# Mutating a nanobody against cobalamin biosynthesis protein CbiX

The target is cobalamin biosynthesis protein CbiX from unclassified Verrucomicrobiota.

Target sequence: MPAKKKTGVLLVTHGSKLKEANWSMFPIVRELRRRLGNDCIAPCFMELGRPDIPTAVQKLICRGCNHLFVHAFFLVPGKHLQNDIPSIVKEALKDHRGVSFEIGDAMFTDPGLTDLVEQRLSHLLAGDNAIG

Starting nanobody, numbered sequentially along the chain: QVQLQESGGGSVQAGGSLRLSCVASGSGVTPVLMDWYRQAPGKQRELVAGIDINGNPDYGDFVKGRFTISRDNAKNTVYLQMDSLKPEDTAVYYCAALAVDESGDWDIYWGHGTQVTVSS

Predicted complex (target, then binder):
């Protein structure tokens, strides 16, 4: 029987020794799940935070996901995005032959990032006094 | 293991105010995000407001400045001040918390809900 495609999302950050910084991901997870109507969106950390990538992969598999989209909160496509994350995900999937994955592009290639930065700079350059 | 207890619901006339409270209890967990949702009969549950551990609020579109969310991290309590209430605000209001345990695992916990009724 062909399995219905169910895509889970891994939201990957590097992680920080400061656990409160790691917790800043959770409002993003809540909003993405709500806005996209998809409960198969999980945060994870390469280092210094929990859950790690293998744990988040297993959680999504347990929810029935057979395809994983990896979105890394990395601005540039460095070694973590090009090498480390693909290797970690592939190893975590070695015993799950029916599960595929793909990795999204680095965030700096998205014109929306420039729009966000422009919005913040426009408020700063206008003297930040328009809001009362 | 996390228990959420809402309070402050009740009946009020249109134009009135209510303040909801929700206390999160349970050892070894930190509620990093606390939300209020509401559900009227026959409607889908919708986000009213949320607030993260740093005090940054987020509001549903229908709030239009009438509600204010706040939290007290020392008491693990979230508050929803509801002003200028309208009959369409009548619903069961649910507290929800995204909480992390000592090992860094997380889950979403829900309260039992508190009824808010606004009479015209």
């Amino acid at each position: 029987m062909p399995a219905k495609k169910k895509t889970g999302v891994l939201l990957v950050t590097h992680g920080s020794k400061l656990k409160e910084a790691n917790w800043s991901m959770f409002p993003i997870v809540r909003e993405l799940r709500r806005r996209l109507g998809n409960d198969c969106i999980a945060p994870c950390f390469m280092e210094l935070g929990r859950p790690d990538i293998p744990t988040a992969v297993q959680k999504l598999i347990c929810r029935g996901c057979n395809h994983l989209f990896v979105h890394a909160f990395f601005l540039v496509p460095g070694k973590h995005l090009q090498n480390d994350i693909p290797s970690i995900v592939k190893e975590a999937l070695k015993d799950h032959r029916g599960v595929s994955f793909e990795i999204g592009d680095a965030m700096f290639t998205d014109p929306g990032l420039t729009d966000l930065v422009e919005q913040r700079l426009s408020h700063l350059l206008a003297g930040d006094n328009a809001i009362g | 293991q996390v228990q959420l207890q809402e309070s402050g619901g009740g009946s009020v006339q249109a134009g009135g105010s209510l303040r909801l409270s929700c206390v999160a209890s349970g050892s070894g967990v930190t509620p990093v995000l606390m939300d209020w949702y509401r559900q009227a009969p026959g409607k889908q549950r919708e986000l009213v407001a949320g607030i993260d551990i740093n005090g940054n609020p987020d509001y549903g579109d229908f709030v239009k400045g009438r509600f204010t969310i706040s939290r007290d991290n020392a008491k693990n309590t979230v508050y929803l001040q509801m002003d200028s209430l309208k009959p369409e605000d009548t619903a069961v209001y649910y507290c929800a918390a995204l909480a992390v345990d000592e090992s860094g695992d997380w889950d979403i916990y829900w309260g039992h809900g508190t009824q808010v009724t606004v009479s015209s």

Every structure and every effect on binding described here is a computed prediction, and none has been measured.

## Round 1: tryptophan in place of Leu98

With tryptophan in place of Leu98 in CDR3, the nanobody is predicted to bind more tightly than the starting design. Leucine rests against only the target's Phe26, whereas tryptophan also reaches Val29, Arg30 and Arg33 along the same helix. The broad indole ring probably covers more nonpolar surface, including the arginines' carbon stems. Although the binder's Leu47 loses contact with target Arg34, this design becomes the baseline.

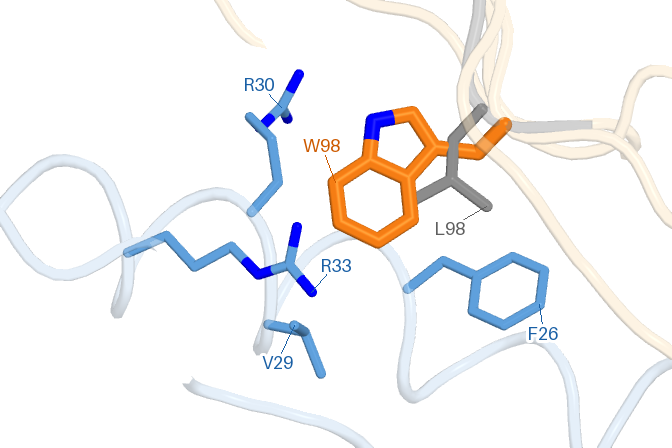
Tryptophan (orange) in place of Leu98 (gray), with target Phe26, Val29, Arg30 and Arg33 in blue. In every panel, a dashed line is a polar contact in that particular model; the discussion ignores those that don't recur across predictions.

## Round 2: glutamate in place of Ile53, alanine in place of Gly104

Glutamate goes in place of Ile53 in CDR2 and alanine in place of Gly104 in CDR3, and predicted affinity is much lower. In the baseline, Ile53 lies against target Trp23 and Gly104 grazes target Arg50. The variant cannot be placed reliably on the target. Putting a charge at a hydrophobic contact is a plausible cause, but the alanine may contribute too. Neither mutation is kept.

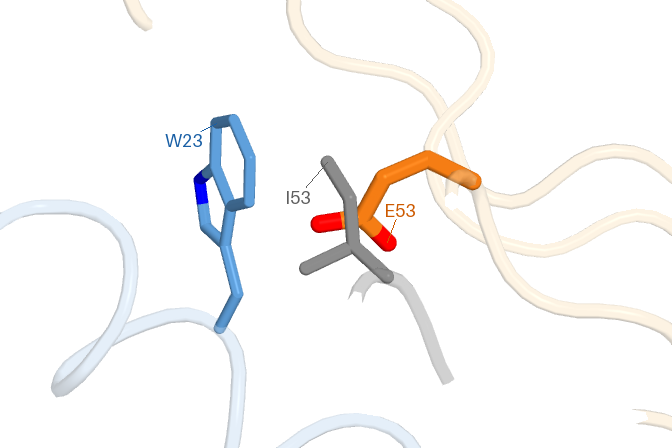
Glutamate in place of Ile53, beside target Trp23.

## Round 3: serine in place of Gly50

Serine in place of Gly50 in CDR2 is predicted to be strongly deleterious. The glycine only brushes target Arg30, and the serine variant yields no trustworthy complex to inspect. One possibility is that having no side chain here leaves room for that arginine to reach the binder's Asp35 and Asp58, its salt-bridge partners. Glycine stays.

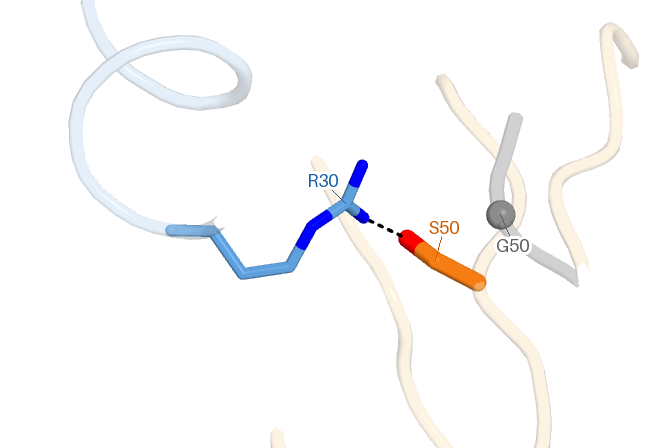
Serine in place of the binder's Gly50, near target Arg30.

## Round 4: glutamine in place of Gly50, proline in place of Gly104

The design with glutamine in place of Gly50 and proline in place of Gly104 is predicted to bind far more weakly. These binder glycines make marginal contact with target Arg30 and Arg50, respectively, and the variant's binding geometry is uncertain. Glutamine could crowd the interface and proline could restrict the CDR3 backbone, but their effects cannot be separated. Both are dropped.

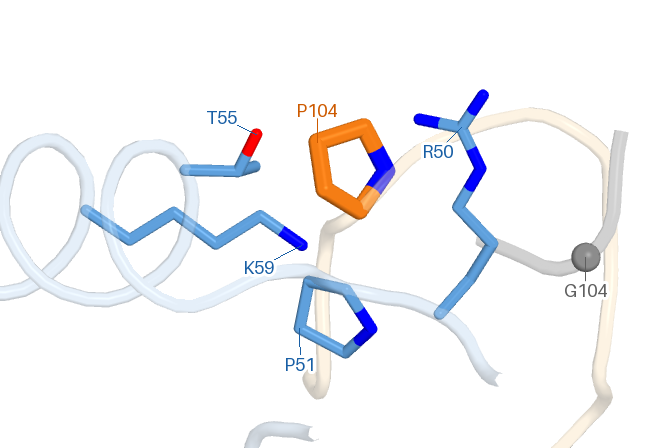
Proline in place of Gly104, overlaid on the baseline pose with target Arg50, Pro51, Thr55 and Lys59.

## Round 5: alanine in place of Leu33

Predicted affinity is much lower with alanine in place of Leu33 in CDR1. The baseline leucine sits across Phe26, Pro27 and Arg30 of the target helix, while the alanine variant has no dependable bound arrangement. A methyl group is probably too short to fill that space, and leucine is retained.

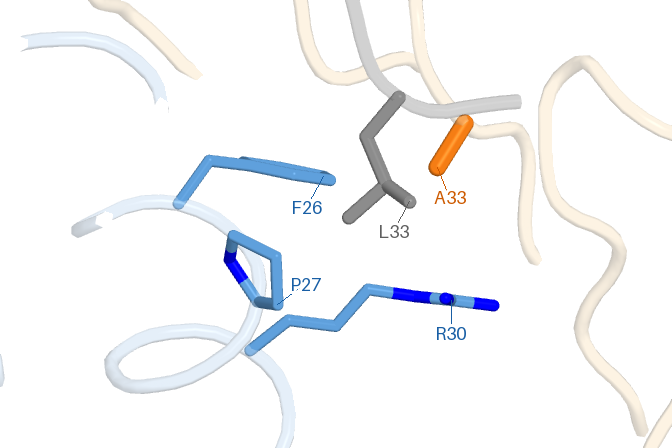
Alanine in place of Leu33, facing target Phe26, Pro27 and Arg30.

## Round 6: glutamate in place of Ile108

Glutamate in place of Ile108 in CDR3 is predicted to be deleterious. Isoleucine hardly reaches target Arg33, whereas glutamate forms salt bridges with both that residue and target Arg63. The binder's Trp98 trades contact with target Arg30 for Pro43, and its Asp35 and Asp105 gain packing against target Arg30 and Arg50, respectively.

These contacts do not readily explain the decline, though exposed salt bridges often yield little because water already solvates the charges well. The baseline is unchanged.

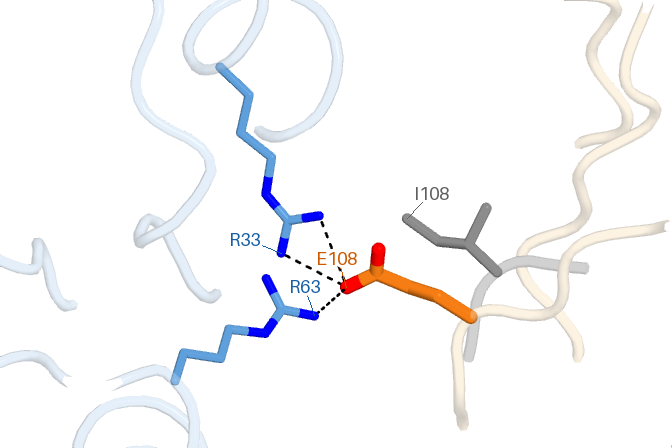
Glutamate in place of Ile108, with target Arg33 and Arg63.

## Round 7: methionine in place of Leu33

With methionine in place of Leu33, the nanobody is predicted to bind more weakly. Methionine meets target Phe26, Pro27 and Arg30 just as leucine does, and the binder's Asp35 gains packing against that arginine, so no lost contact accounts for the result. Branched, less flexible leucine may simply fit better, and it remains in the baseline.

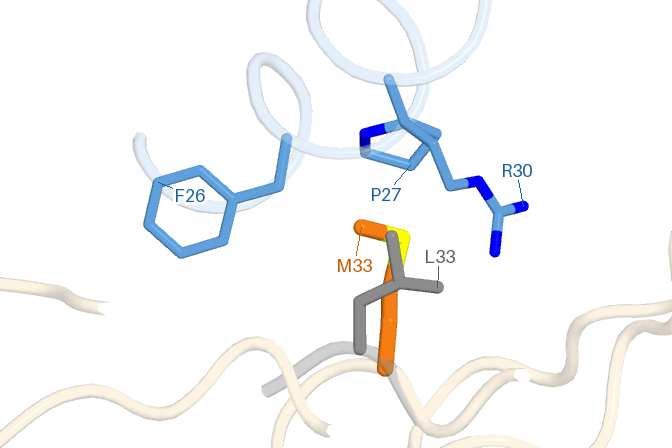
Methionine in place of Leu33, against target Phe26, Pro27 and Arg30.

## Round 8: lysine in place of Trp98, glutamate in place of Ser103

Two CDR3 mutations, lysine in place of Trp98 and glutamate in place of Ser103, are together predicted to be strongly deleterious. Trp98 covers target Phe26, Val29, Arg30 and Arg33, while Ser103 skims target Arg50. No convincing complex emerges for the variant. Lysine removes the ring and brings positive charge toward arginines, making it the likelier culprit, although the pairing leaves that unproven. Neither is carried forward.

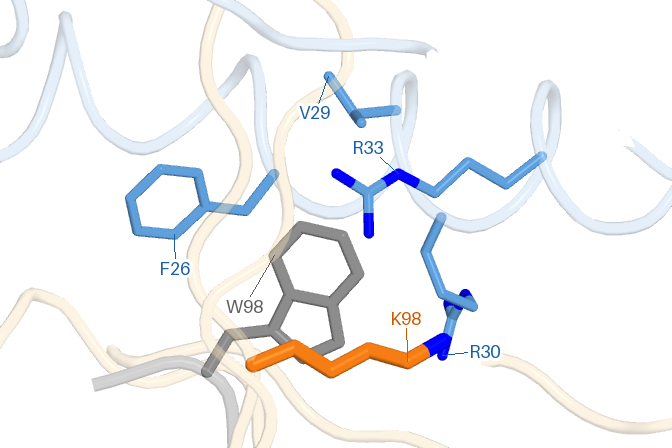
Lysine in place of Trp98, superimposed on the baseline pose with target Phe26, Val29, Arg30 and Arg33.

## Round 9: glutamate in place of Asp35, alanine in place of Ile53

Combining glutamate in place of Asp35 in CDR1 with alanine in place of Ile53 gives much lower predicted affinity. In the baseline, Asp35 forms a salt bridge with target Arg30 and Ile53 contacts target Trp23; the variant's position is unresolved. Glutamate keeps the charge but may be too long, and alanine gives up hydrophobic surface. Either could be responsible, and both are discarded.

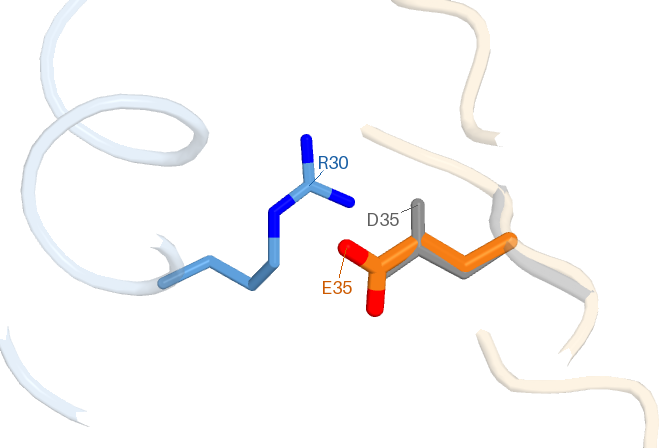
Glutamate in place of Asp35, laid onto the baseline pose beside target Arg30.

## Round 10: tyrosine in place of Leu33, arginine in place of Gly104

A nanobody carrying tyrosine in place of Leu33 and arginine in place of Gly104 is predicted to bind far more weakly. Without a reliable model of this complex, only the old contacts offer clues. Tyrosine may be too bulky for leucine's spot on target Phe26, Pro27 and Arg30, and the new arginine may repel target Arg50. The baseline stands.

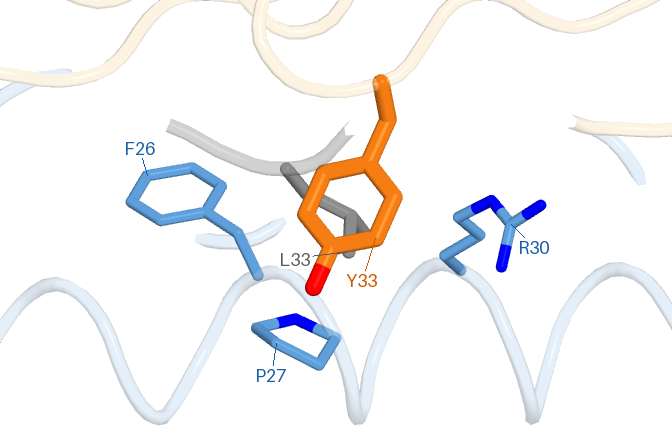
Tyrosine in place of Leu33, with target Phe26, Pro27 and Arg30.

## Round 11: leucine in place of Thr30, phenylalanine in place of Trp106

Predicted affinity is lower with leucine in place of Thr30 in CDR1 and phenylalanine in place of Trp106 in CDR3. Leucine turns a glancing contact with target Trp23 into a fuller one. Phenylalanine keeps tryptophan's contacts with target Phe26 and Pro43 and adds Val29, while the binder's Asp107 gains a salt bridge to target Arg63.

However, the binder's Leu47, Trp98 and Val100 lose their respective contacts with target Arg30, Phe26 and Trp23. Those central losses may outweigh the gains, and the pair is not kept.

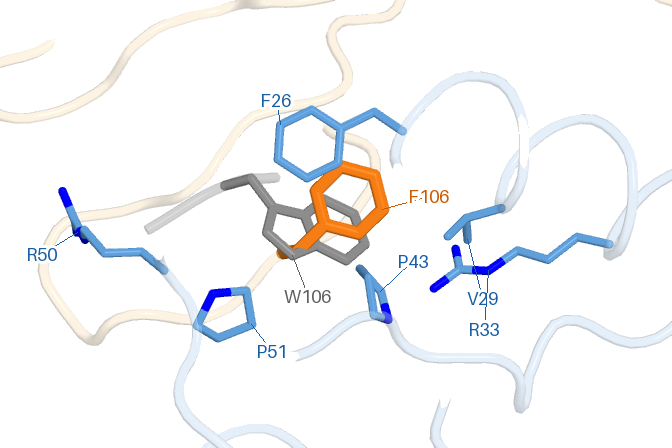
Phenylalanine in place of Trp106, among target Phe26, Val29, Arg33, Pro43, Arg50 and Pro51.

## Round 12: tyrosine in place of Asp35

On its own, tyrosine in place of Asp35 is predicted to be strongly deleterious. The aspartate pairs with target Arg30, and the variant finds no well-defined position on the target. A large neutral ring cannot make that salt bridge, which suggests that the site needs negative charge, a compact side chain or both. Aspartate stays.

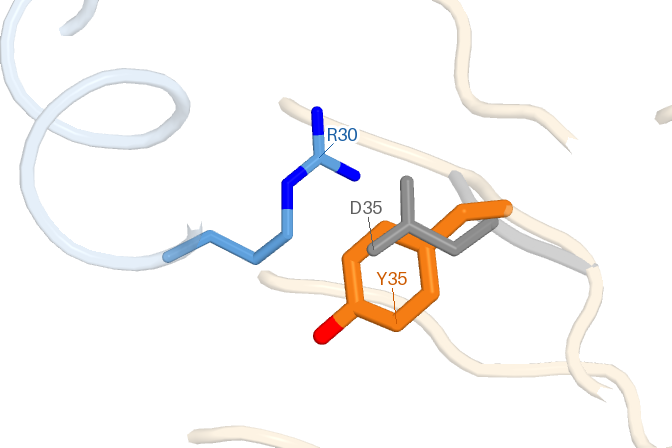
Tyrosine in place of Asp35, overlaid on the baseline pose near target Arg30.

## Round 13: phenylalanine in place of Asp52, glycine in place of Ser103

With phenylalanine in place of Asp52 in CDR2 and glycine in place of Ser103 in CDR3, the nanobody is predicted to bind much more tightly. Asp52 has no consistent partner, whereas phenylalanine lies against target Glu20, Trp23, Ser24 and Pro27. Gly103 makes a backbone hydrogen bond to target Arg50, which serine only skims. Elsewhere, binder Leu47 regains target Arg34, and binder Trp98 loses target Arg33.

The ring plausibly extends the buried surface along the helix, while glycine may let CDR3 settle into a better hydrogen-bonding geometry. This round cannot divide the credit, and both mutations enter the new baseline alongside Trp98.

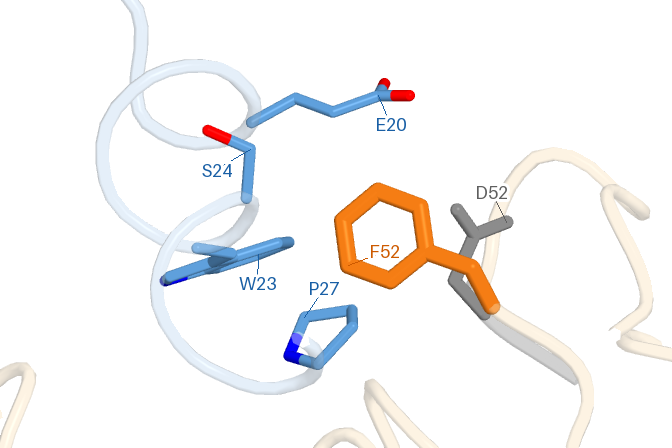
Phenylalanine in place of Asp52, with target Glu20, Trp23, Ser24 and Pro27.

## Round 14: arginine in place of Asp35, lysine in place of Ile53

Arginine in place of Asp35 plus lysine in place of Ile53 leaves predicted affinity far lower than the new baseline's. Asp35 normally pairs with target Arg30, and Ile53 now contacts target Glu20 and Trp23. The variant cannot be positioned with confidence. Reversing the charge beside Arg30 is probably repulsive, and any attraction between lysine and Glu20 appears insufficient to rescue the pair. Both are dropped.

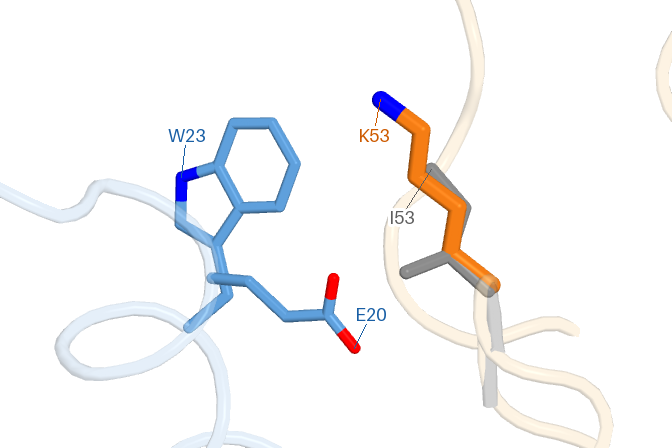
Lysine in place of Ile53, superimposed on the baseline pose with target Glu20 and Trp23.

## Round 15: phenylalanine in place of Leu33, glutamate in place of Asp58

Phenylalanine in place of Leu33, together with glutamate in place of Asp58 in CDR2, is predicted to be strongly deleterious. The new ring keeps target Pro27 and Arg30 but loses Phe26. Glutamate, like aspartate, bridges to target Arg30 while sitting near the like-charged target Glu31.

The nanobody also shifts: its Leu47, Phe52 and Trp98 lose target Arg30, Ser24 and Phe26, respectively. In exchange, its Trp98 reaches target Arg33, Glu102 makes a backbone hydrogen bond to target Arg50, and Asp105 pairs with target Lys59. Extra bulk at either mutated position may push the binder out of its better fit, and neither mutation is kept.

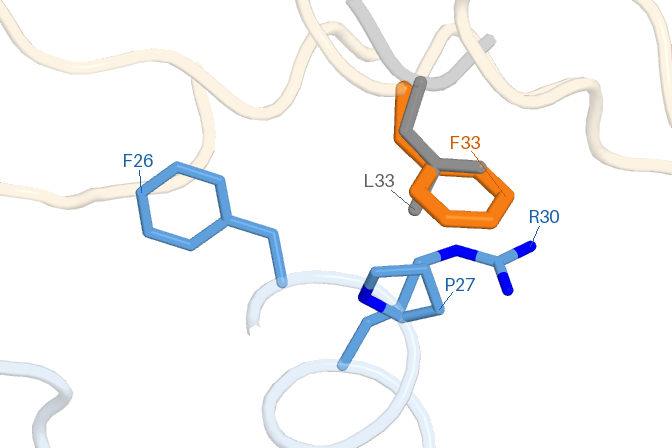
Phenylalanine in place of Leu33, near target Phe26, Pro27 and Arg30.

## Round 16: serine in place of Phe52, asparagine in place of Asp58

The variant with serine in place of Phe52 and asparagine in place of Asp58 is predicted to bind much more weakly. Serine retains only a faint contact with target Pro27 from the ring's patch, and asparagine offers target Arg30 a hydrogen bond instead of a salt bridge.

As the binder moves, its Trp106 gains target Arg33, but its Leu47 and Val100 lose target Arg30 and Trp23, respectively, and its Asp105 loses a salt bridge to target Arg50. Removing the negative charge near target Glu31 apparently does not make up for these losses. The baseline holds.

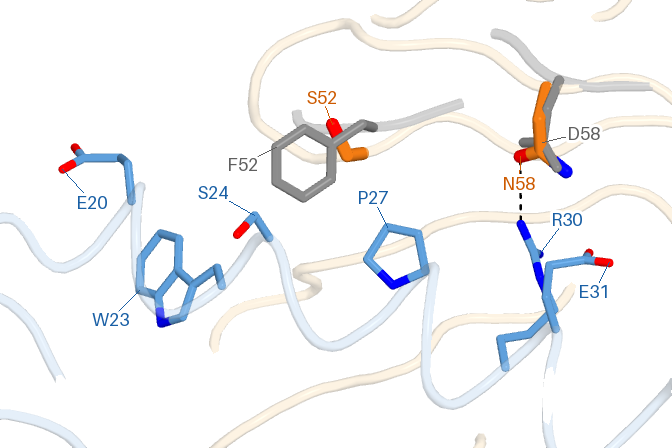
Serine in place of Phe52 and asparagine in place of Asp58, with target Glu20, Trp23, Ser24, Pro27, Arg30 and Glu31.

## Round 17: isoleucine in place of Phe52

Predicted affinity is lower with isoleucine in place of Phe52. Isoleucine contacts target Pro27 but misses Glu20, Trp23 and Ser24, and the hydrogen bond from binder Gly103 to target Arg50 disappears. Binder Trp98 regains target Arg33, and binder Trp106 adds a backbone hydrogen bond to target Lys59.

Since Gly103 is still present, this comparison indicates that phenylalanine itself contributes, probably because a flat ring spans more of the helix than a branched chain can. Phe52 stays.

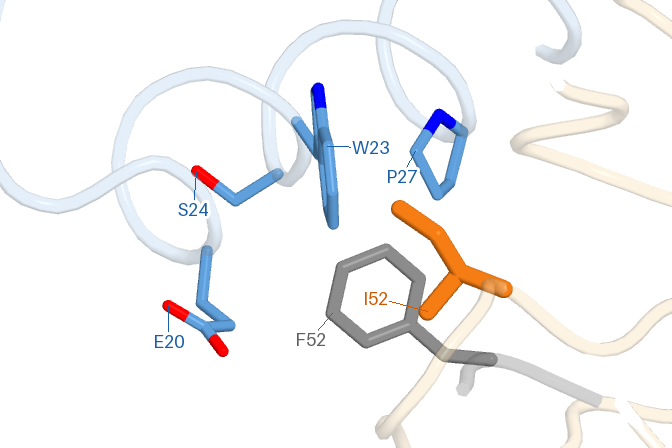
Isoleucine in place of Phe52, facing target Glu20, Trp23, Ser24 and Pro27.

## Round 18: valine in place of Asp35, isoleucine in place of Val100

Valine in place of Asp35, paired with isoleucine in place of Val100 in CDR3, is predicted to be strongly deleterious. Baseline Val100 nestles against target Trp23 and Phe26, Asp35 pairs with target Arg30, and the variant gives no credible bound structure. Losing the salt bridge would fit round 12, although crowding by isoleucine cannot be excluded. Neither mutation is adopted.

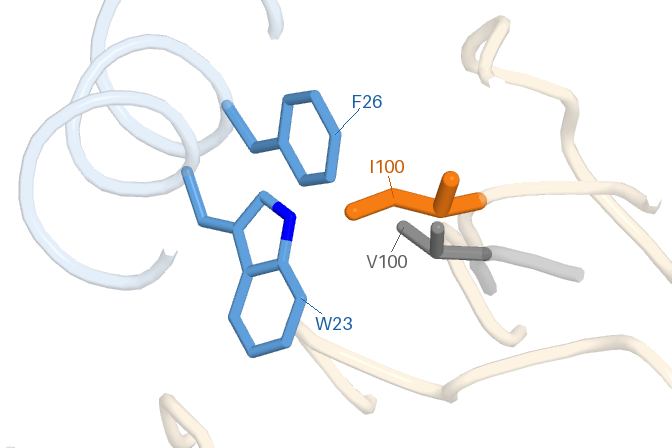
Isoleucine in place of Val100, laid onto the baseline pose with target Trp23 and Phe26.

## The resulting design

The best design overall comes from round 13 and carries phenylalanine in place of Asp52, tryptophan in place of Leu98 and glycine in place of Ser103. It is predicted to bind much more tightly than the starting nanobody, with moderate confidence in the modelled interface.

Final sequence: QVQLQESGGGSVQAGGSLRLSCVASGSGVTPVLMDWYRQAPGKQRELVAGIFINGNPDYGDFVKGRFTISRDNAKNTVYLQMDSLKPEDTAVYYCAAWAVDEGGDWDIYWGHGTQVTVSS

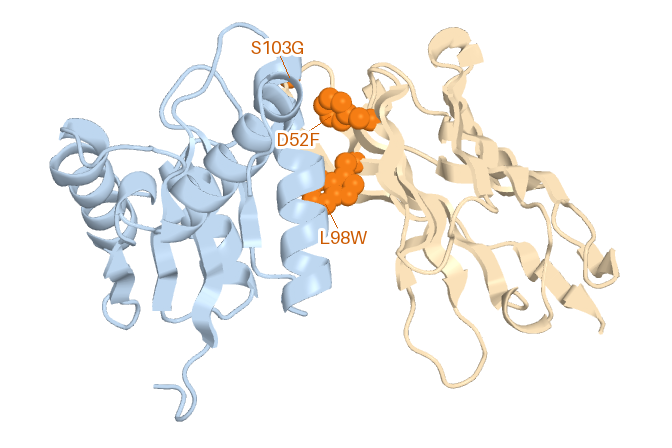
The whole final complex, with the target in pale blue, the binder in pale orange and the side chains that differ from the start as orange spheres.

## What this target wants from a binder

The predictions favor hydrophobic coverage of the target helix around Trp23, Phe26 and Pro27. Aromatic rings suit binder positions 52 and 98, where phenylalanine outperforms isoleucine and tryptophan outperforms leucine, respectively. Binder position 33 instead prefers leucine to every alternative tried. The binder's Val32, Ile53, Val100 and Trp106 complete this surface, though none is tested alone.

They also favor short acidic side chains around target Arg30, supplied by binder Asp35 and Asp58, with binder Gly50 apparently leaving room. The evidence is firmer for Asp35, since Asp58 changes only in pairs. At target Arg50, the favored design uses a backbone hydrogen bond from Gly103 and a salt bridge from Asp105.

The predictions argue against adding a side chain at binder position 50, resizing Leu33 or replacing Asp35. Charged residues at binder positions 53 and 98 also look unfavorable, although that evidence comes from paired mutations. Extra salt bridges at the rim, to target Lys59 or Arg63, do not ensure higher predicted affinity, so preserving the fit on the central helix comes first.